# Designing a minibinder against glutathione S-transferase T3

A surface that mixes greasy side chains with charges and exposed backbone poses a double problem: a binder must cover the nonpolar parts while replacing the hydrogen bonds that polar groups give up with water. Glutathione S-transferase T3 from Cardamine amara subsp. amara presented such a surface to a 63-residue binder made of two helices and a loop.

Target sequence: MTSKRTTSYSVEEDILLCHVYLDVSQNPITGINQSGDQFWGRVKTEYDKSTVACTQERPRRSLQTRMSTILTACSKLRGRINQIENKNPSGASREDIVNQAKMLLTQEANYSKGFKFDHVWPILEVLRN

Starting binder: MLKEEIERIERLIRHFKDQLKDQIEHRDEFDMSDEDHNVLLDFFKYQIERLKKKLKKLKEELQ

This is the structural model for those sequences.
Amino acid sequence: MTSKRTTSYSVEEDILLCHVYLDVSQNPITGINQSGDQFWGRVKTEYDKSTVACTQERPRRSLQTRMSTILTACSKLRGRINQIENKNPSGASREDIVNQAKMLLTQEANYSKGFKFDHVWPILEVLRN
Amino acid sequence: MLKEEIERIERLIRHFKDQLKDQIEHRDEFDMSDEDHNVLLDFFKYQIERLKKKLKKLKEELQ
């Protein structure tokens, strides 16, 4: 079995993608009227303006798939955080709760190596507030 | 300020509705488990509901 991901997304690429995703979703001209295809086309256009994009070309579908992976992983971590907060709302620091949630997440088959998106978790905080 | 924030939230609601529709319509194009797919759908639904509540409060303040 060969790996299907010979070129993984770098920390810098993930950061760029998350910022572009948030910016395009709120752009007054594009955010008023956009199909899914038009949205990801604009994400690719903005993504490609950065020098970070010069190191590896990423097709539109690749950007969409990566963002979906990030959003799903962050949603699962948030769910585990909620689970722990519901059981012990006053006993632990925020950092302790997040660390416990990360440990719970490793019990899922696709996350046995842990949560991989600490670098973009704070960027996506606006989506959790 | 208040009016601009209302418009931003309205755009975000439409965005997440479009993303929810896109994910459902193109399910077969994504290599993900049914569990992960449902997590992503629930994320989009959560965003829509959260933003609708915020929008309601802001519109009441404008009135």
């Amino acid at each position: 079995m060969t790996s299907k991901r010979t070129t993984s997304y770098s920390v810098e690429e993930d950061i760029l993608l998350c910022h572009v995703y948030l910016d395009v979703s709120q752009n007054p001209i594009t955010g008023i009227n956009q199909s899914g295809d038009q949205f990801w086309g604009r994400v690719k256009t903005e993504y490609d303006k950065s020098t970070v994009a010069c190191t590896q070309e990423r097709p539109r579908r690749s950007l969409q798939t990566r963002m979906s992976t990030i959003l799903t992983a962050c949603s699962k971590l948030r769910g585990r955080i909620n689970q722990i907060e519901n059981k012990n709302p006053s006993g632990a620091s925020r950092e302790d709760i997040v660390n416990q949630a990360k440990m719970l997440l490793t019990q899922e088959a696709n996350y046995s190596k842990g949560f991989k998106f600490d670098h973009v978790w704070p960027i996506l905080e606006v989506l959790r507030n | 300020m208040l009016k601009e924030e209302i418009e931003r939230i309205e755009r975000l609601i439409r965005h997440f509705k479009d993303q929810l529709k896109d994910q459902i319509e193109h399910r077969d194009e994504f290599d993900m488990s049914d569990e992960d797919h449902n997590v992503l759908l629930d994320f989009f639904k959560y965003q829509i509901e959260r933003l609708k509540k915020k929008l309601k409060k802001l519109k009441e303040e404008l009135q």

All structures and binding effects described here were predicted, and none was measured. At each step, a script made several swaps in the template, the best design so far. Residues belong to the binder unless labelled as the target's.

## D18->N, E29->Q, F43->W

The D18->N, E29->Q, F43->W variant was predicted to form a looser complex than the starting template. On helix 1, N18 found a hydrogen bond to the backbone of target Q34, but Q29 reduced a salt bridge with target R61 to a hydrogen bond. On helix 2, W43 kept phenylalanine's contacts with target L71 and L127 and added target S75. The lost charge or the bulkier ring may have outweighed these gains, and the starting design remained the template.

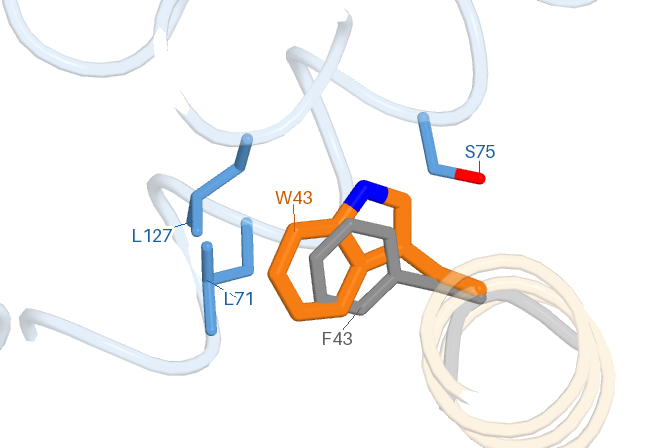
F43->W beside target L71, S75 and L127, with the old side chain gray, the new one orange and target residues blue. In every panel, a dashed line is a polar contact in that particular model; only those that persist from model to model count as bonds in the text.

## L12->F, F30->V, L40->F

The L12->F, F30->V, L40->F variant was predicted to bind less avidly than the template. F12 traded target S25 for target L22, V126 and L127, while F40 kept leucine's partners, target S68 and L71. In the loop, the smaller V30 no longer reached target Q64. The D22 hydrogen bond to target Q64 and the E35 salt bridge to target K76 also vanished, suggesting that the reshaped side chains disturbed polar pairs elsewhere.

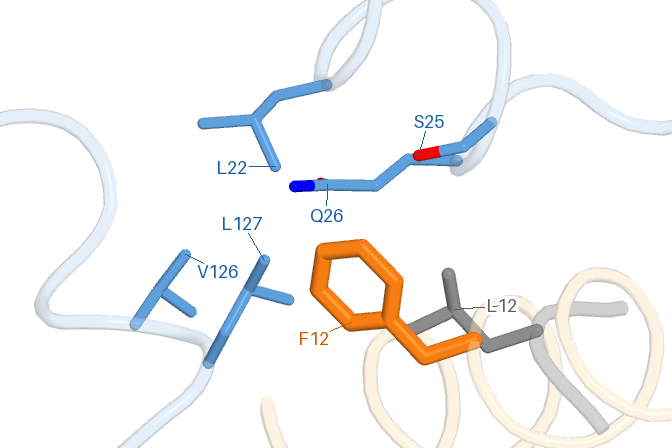
L12->F with target L22, S25, Q26, V126 and L127.

## F30->H, L40->F, F43->A

Against the template, F30->H, L40->F, F43->A was predicted to be far weaker. No reliable bound arrangement emerged, so the new contacts were unknown. Alanine removed the ring that had covered target L71 and L127, a plausible cost, although the other swaps could have contributed.

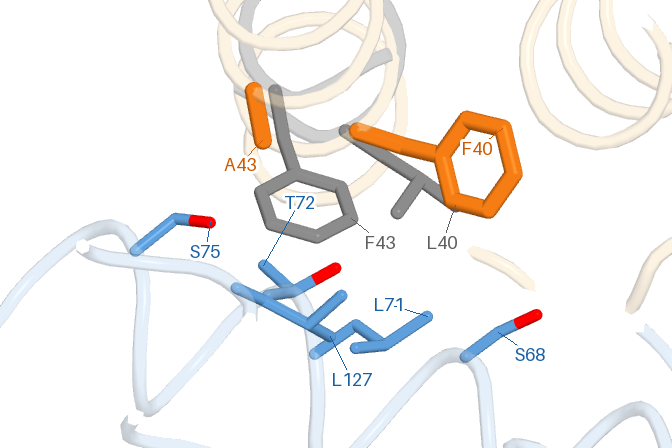
F43->A and L40->F overlaid on the earlier pose, near target S68, L71 and L127.

## E35->Q, L40->R, F44->M

With E35->Q, L40->R and F44->M, the result was a much looser predicted binder, again without a dependable placement. Arginine brought charge to a position that had rested against nonpolar target L71, and glutamine removed the charge that paired with target K76. F44 had only grazed target Y21 and L71.

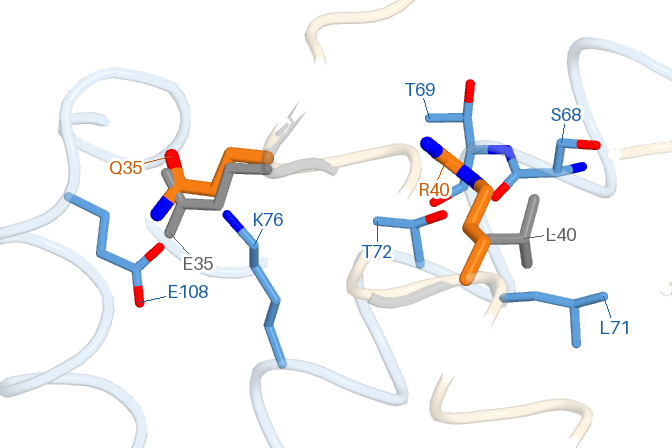
L40->R and E35->Q overlaid on the earlier pose, near target S68, L71, K76 and E108.

## H15->F, Q19->E, H37->Y

The modelled complex of the H15->F, Q19->E, H37->Y variant was less tight than the template's. F15 still lay against target Y21, S25 and F39 but lacked histidine's hydrogen bond to that tyrosine, a possible cause of the decline. E19 exchanged contact with target F39 for a hydrogen bond to target W40, and Q23 gained one to target S68. Position 37 stayed off the interface.

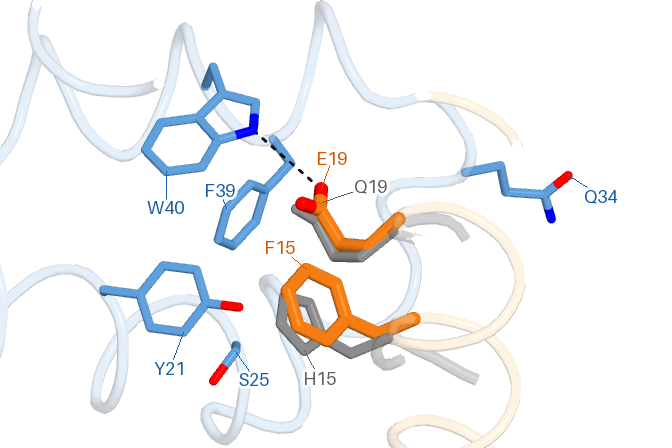
H15->F and Q19->E with target Y21, S25, F39 and W40.

## F30->N, E35->W, V39->Q

The F30->N, E35->W, V39->Q variant was expected to bind far less avidly than the template. W35 lay against target K76, N110 and Y111 but could not replace glutamate's salt bridge. Q39 kept target T72 and lost target K76, while N30 left target Q64. The salt bridges from E29 to target R61 and from D36 to target K76 disappeared too. Added surface apparently could not pay for lost charge pairing.

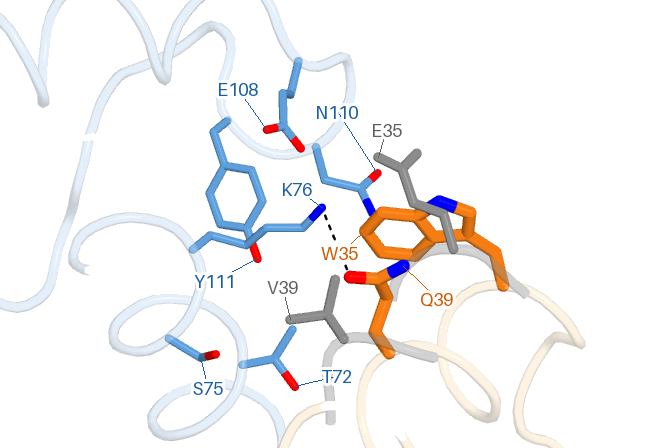
E35->W and V39->Q with target T72, K76, N110 and Y111.

## H15->Y, V39->Q, F43->Y

H15->Y, V39->Q, F43->Y was far weaker than the template in the prediction, and its position on the target was uncertain. Every swap enlarged a contact residue. Y43 may have brought a hydroxyl too near target L71 and L127, and Y15 or Q39 may have crowded its site.

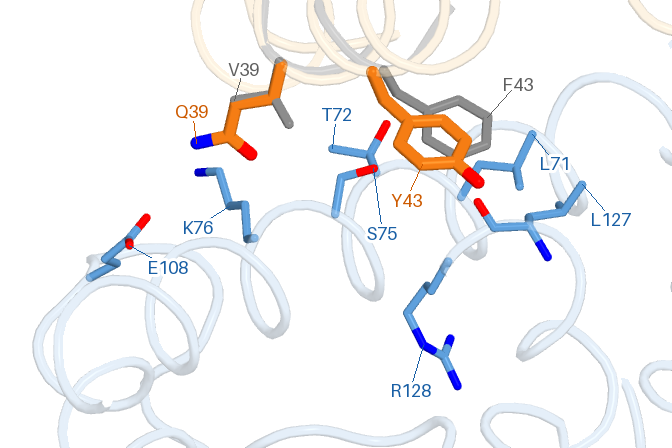
F43->Y and V39->Q overlaid on the earlier pose, near target L71, T72, K76 and L127.

## L12->H, F43->L, Q47->R

Combining L12->H, F43->L and Q47->R gave a looser predicted binder than the template. H12 kept target Q26 but lost target S25, and R11 parted from target P28. L43 reached target L71 but not L127, while R47 gave up glutamine's hydrogen bond to the backbone of target L127. That leucine thus lost both nonpolar and polar support, which probably mattered.

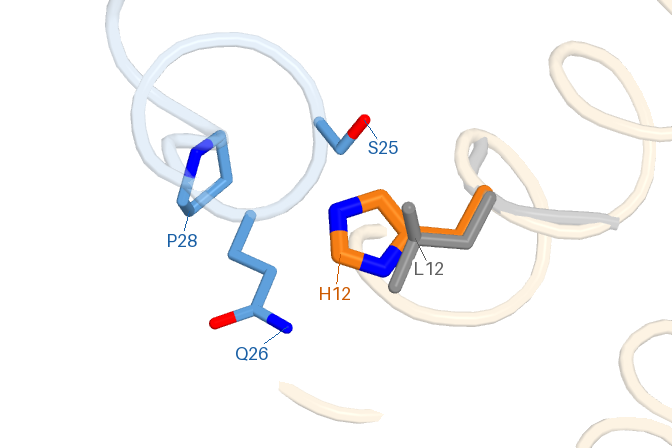
L12->H near target S25, Q26 and P28, with the old binder overlaid on the new pose.

## E29->S, F43->S, R50->Q

The E29->S, F43->S, R50->Q complex was computed to be far looser than the template's. Each shorter side chain surrendered something: S29 the salt bridge to target R61, S43 the cover over target L71 and L127, and Q50 the hydrogen bond to the backbone of target N129. F44 now met target L71, but this and new hydrogen bonds elsewhere evidently did not compensate.

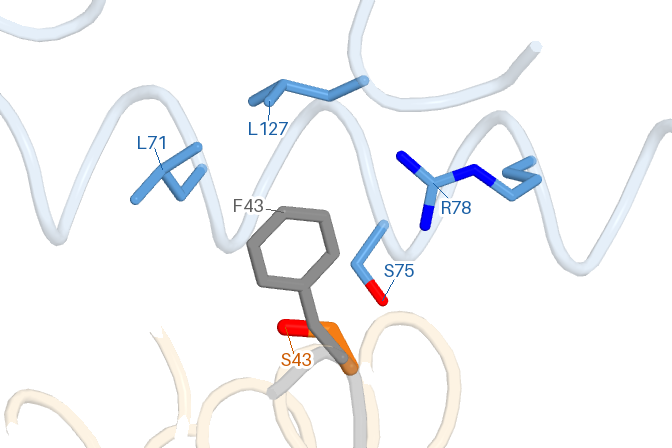
F43->S with target L71, S75, R78 and L127.

## D18->R, Q19->L, Q47->M

The D18->R, Q19->L, Q47->M variant was predicted to bind much less avidly than the template, and no trustworthy complex was obtained. Methionine could not donate glutamine's hydrogen bond to the backbone of target L127. L19 removed a polar group beside target F39, and R18 reversed a charge near target Q34. Their effects could not be separated.

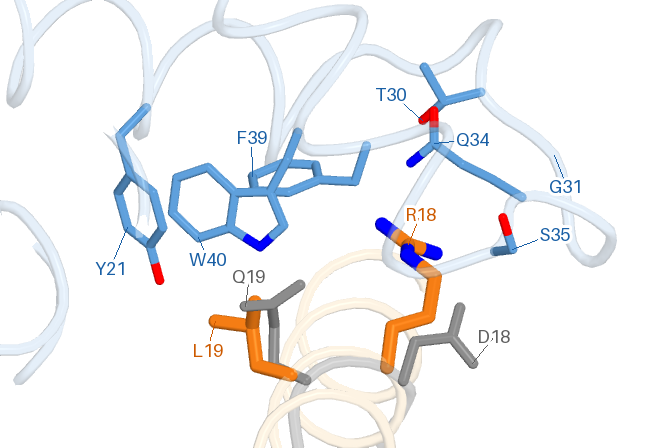
Q19->L and D18->R near target Y21, Q34, F39 and W40.

## R14->N, Q19->E, E29->D

Relative to the template, R14->N, Q19->E, E29->D was predicted to be stronger, and it became the new template. E19, formerly a glutamine against target F39, hydrogen-bonded to target Y21 and W40. A carboxylate suits both the tyrosine hydroxyl and the indole NH. The shorter D29 kept the salt bridge and nestled against target R61, while N14 made no lasting contact. Elsewhere, Q23 bonded to target S68 and F44 met target L71.

Q19->E had earlier accompanied a loss alongside H15->F and H37->Y, so any benefit probably depended on context, perhaps on keeping H15.

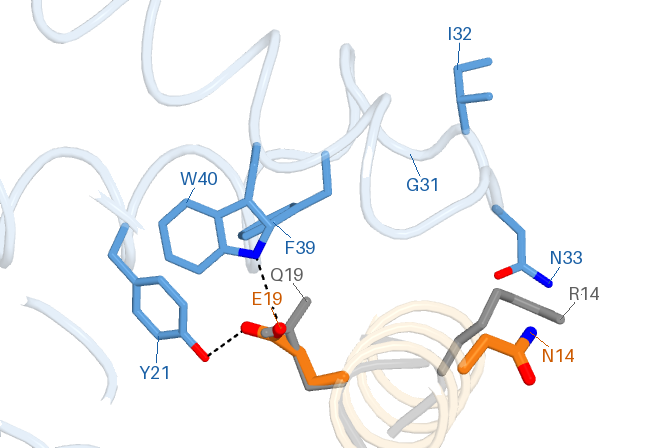
Q19->E and R14->N with target Y21, I32, F39 and W40.

## D18->K, E19->K, M32->R

Introducing D18->K, E19->K and M32->R produced a far looser predicted binder than the new template, with no credible bound position. Lysine could not accept the hydrogen bonds that E19 took from target Y21 and W40. R32 replaced a loop methionine lying against target S68, and the added positive charge may have suited the target's basic residues poorly.

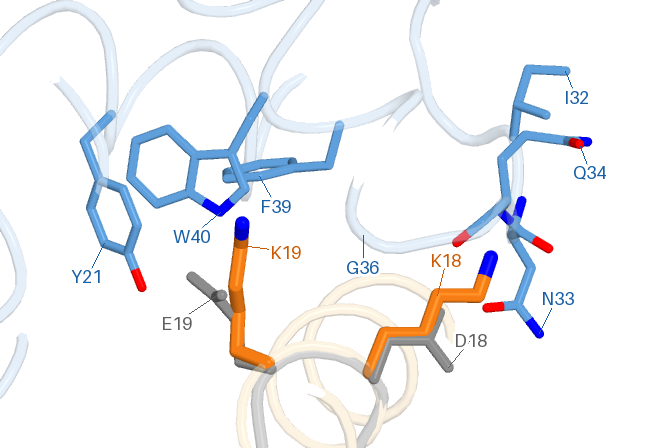
E19->K and D18->K overlaid on the earlier pose, near target Y21, Q34 and W40.

## N14->R, Y46->G, R50->M

The N14->R, Y46->G, R50->M complex was modelled as about as tight as the template's, and the swaps were not kept. Position 14 remained out of steady contact. Y46 and R50 had only brushed the target's C-terminal end; G46 left it, while M50 rested against target N129. These positions appeared to carry little of the interface.

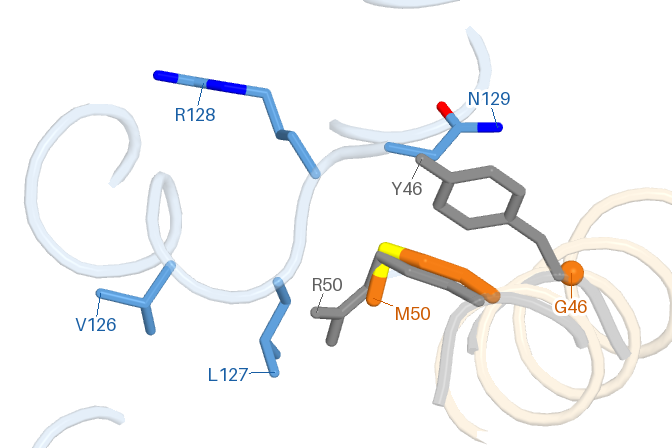
R50->M and Y46->G with target V126, L127, R128 and N129.

## R8->H, S33->F, F43->M

The R8->H, S33->F, F43->M variant was predicted to bind less avidly than the template. H8 and F33 made fuller contact with target Q26 and N110, respectively. However, M43 touched target L71 and S75 without reaching target L127, and E19 lost its bond to target Y21. A flexible chain seemed a poor substitute for the flat ring.

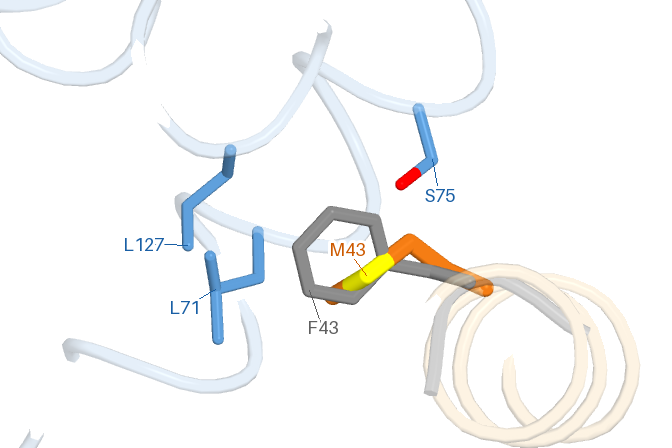
F43->M with target L71, S75 and L127.

## E19->R, Q23->M, F44->E

Set against the template, E19->R, Q23->M, F44->E was far weaker by prediction and could not be placed reliably. R19 removed the acceptor for target Y21 and W40, M23 removed the amide bonded to target S68, and E44 put a charge where a ring had met target L71. Any of these could have been costly.

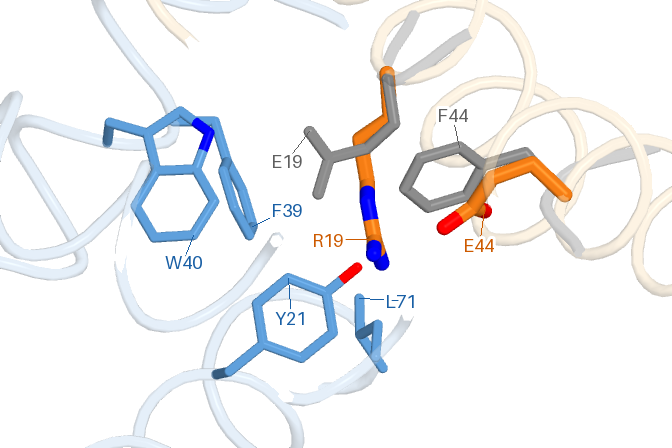
E19->R and F44->E overlaid on the earlier pose, near target Y21, W40 and L71.

## E10->K, D18->N, E35->D

Together, E10->K, D18->N and E35->D yielded a tighter predicted binder, which became the template. Where aspartate had only skimmed target Q34, N18 hydrogen-bonded to its backbone and lay against target G36; an amide can donate a hydrogen bond, as a carboxylate cannot. D35 preserved the salt bridge to target K76, though it remained near the like-charged target E108. K10 just reached target I32, and R11 gained a bond to the backbone of target Q26. D18->N had also appeared in the first step's weaker prediction, so it could not be credited alone.

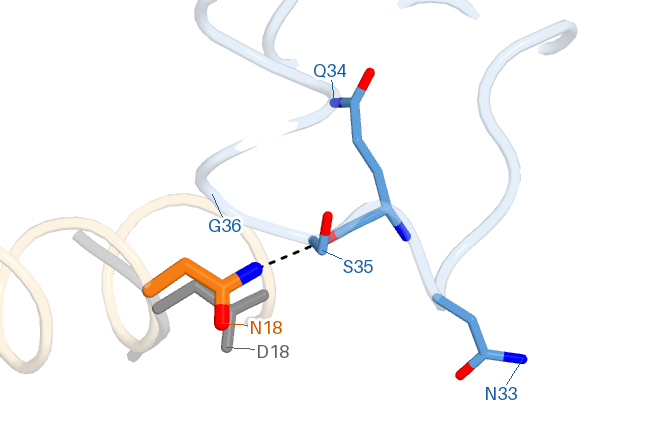
D18->N with target N33, Q34, S35 and G36.

## I9->H, V39->T, K53->R

The I9->H, V39->T, K53->R complex was predicted to be about as tight as that of the template, which was retained. Positions 9 and 53 stayed clear of the target. Threonine, branched and sized like valine, kept target T72 and K76 and added target S75. Since the longer glutamine had appeared only in large losses, size may matter more than polarity here.

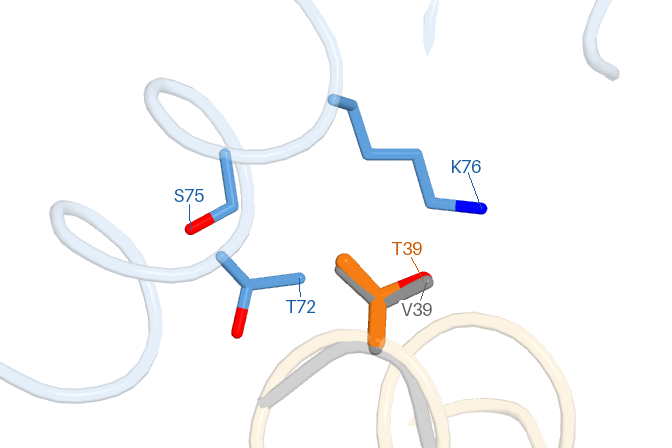
V39->T with target T72, S75 and K76.

## Q23->H, I24->E, L40->I

The Q23->H, I24->E, L40->I variant was expected to bind about as well as the template and was not adopted. H23 preserved the hydrogen bond to target S68, and position 24 made no steady contact. I40 kept target L71 but released target S68, which M32 now touched. E19 lost its bond to target Y21 and F44 left target L71; the contacts did not fully explain why this cost so little.

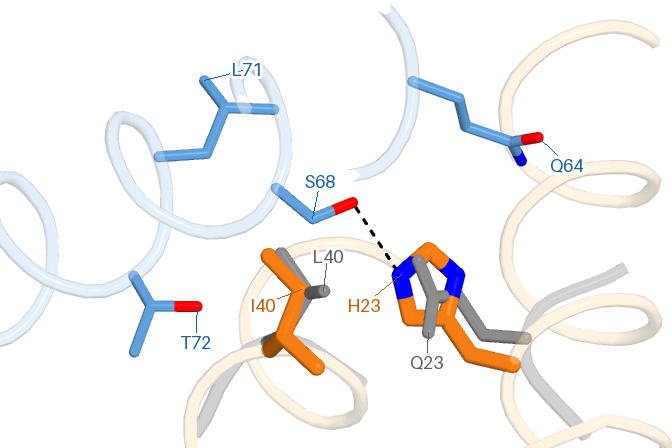
L40->I and Q23->H with target Q64, S68, L71 and T72.

## The resulting design

The best design carried E10->K, R14->N, D18->N, Q19->E, E29->D and E35->D and was predicted to bind more tightly than the start.

Final binder: MLKEEIERIKRLINHFKNELKDQIEHRDDFDMSDDDHNVLLDFFKYQIERLKKKLKKLKEELQ

Its interface was modelled with confidence, and N14 now hydrogen-bonded to the backbone of target I32 and Q34.

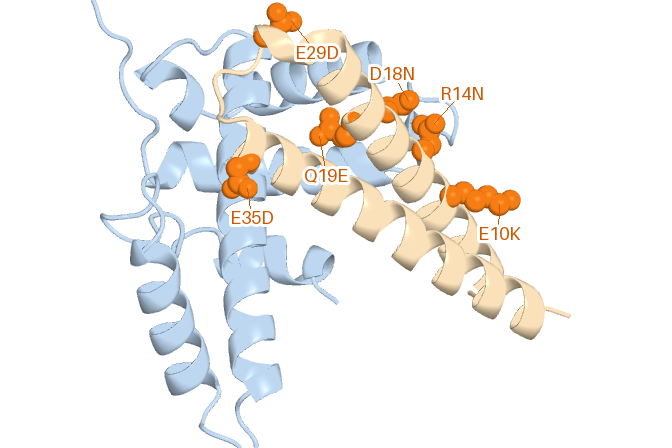
The final complex, with the target pale blue, the binder pale orange and side chains differing from the start as orange spheres.

## What this target wants

Because swaps came in groups, these preferences are inferences. The predictions favored a nonpolar center on helix 2: F43 across target L71 and L127, leucine or isoleucine at 40, F44 alongside, and a small branched residue at 39. Every variant that replaced F43 fared worse.

Around that center, they favored matched polar partners: H15 and E19 for target Y21 and W40, glutamine or histidine at 23 for target S68, and amides at 18 and 47 for the backbone of target Q34 and L127. Acids at 22 and 29 faced target R61, and those at 35 and 36 faced target K76. L12 and F30 were best left in place, while positions 46 and 50 tolerated change.

The predictions disfavored charges at 40 or 44, positive residues at 18 or 19, and neutral replacements for the acids at 29 and 35. The predicted gains came from refining polar side chains around an unchanged nonpolar center.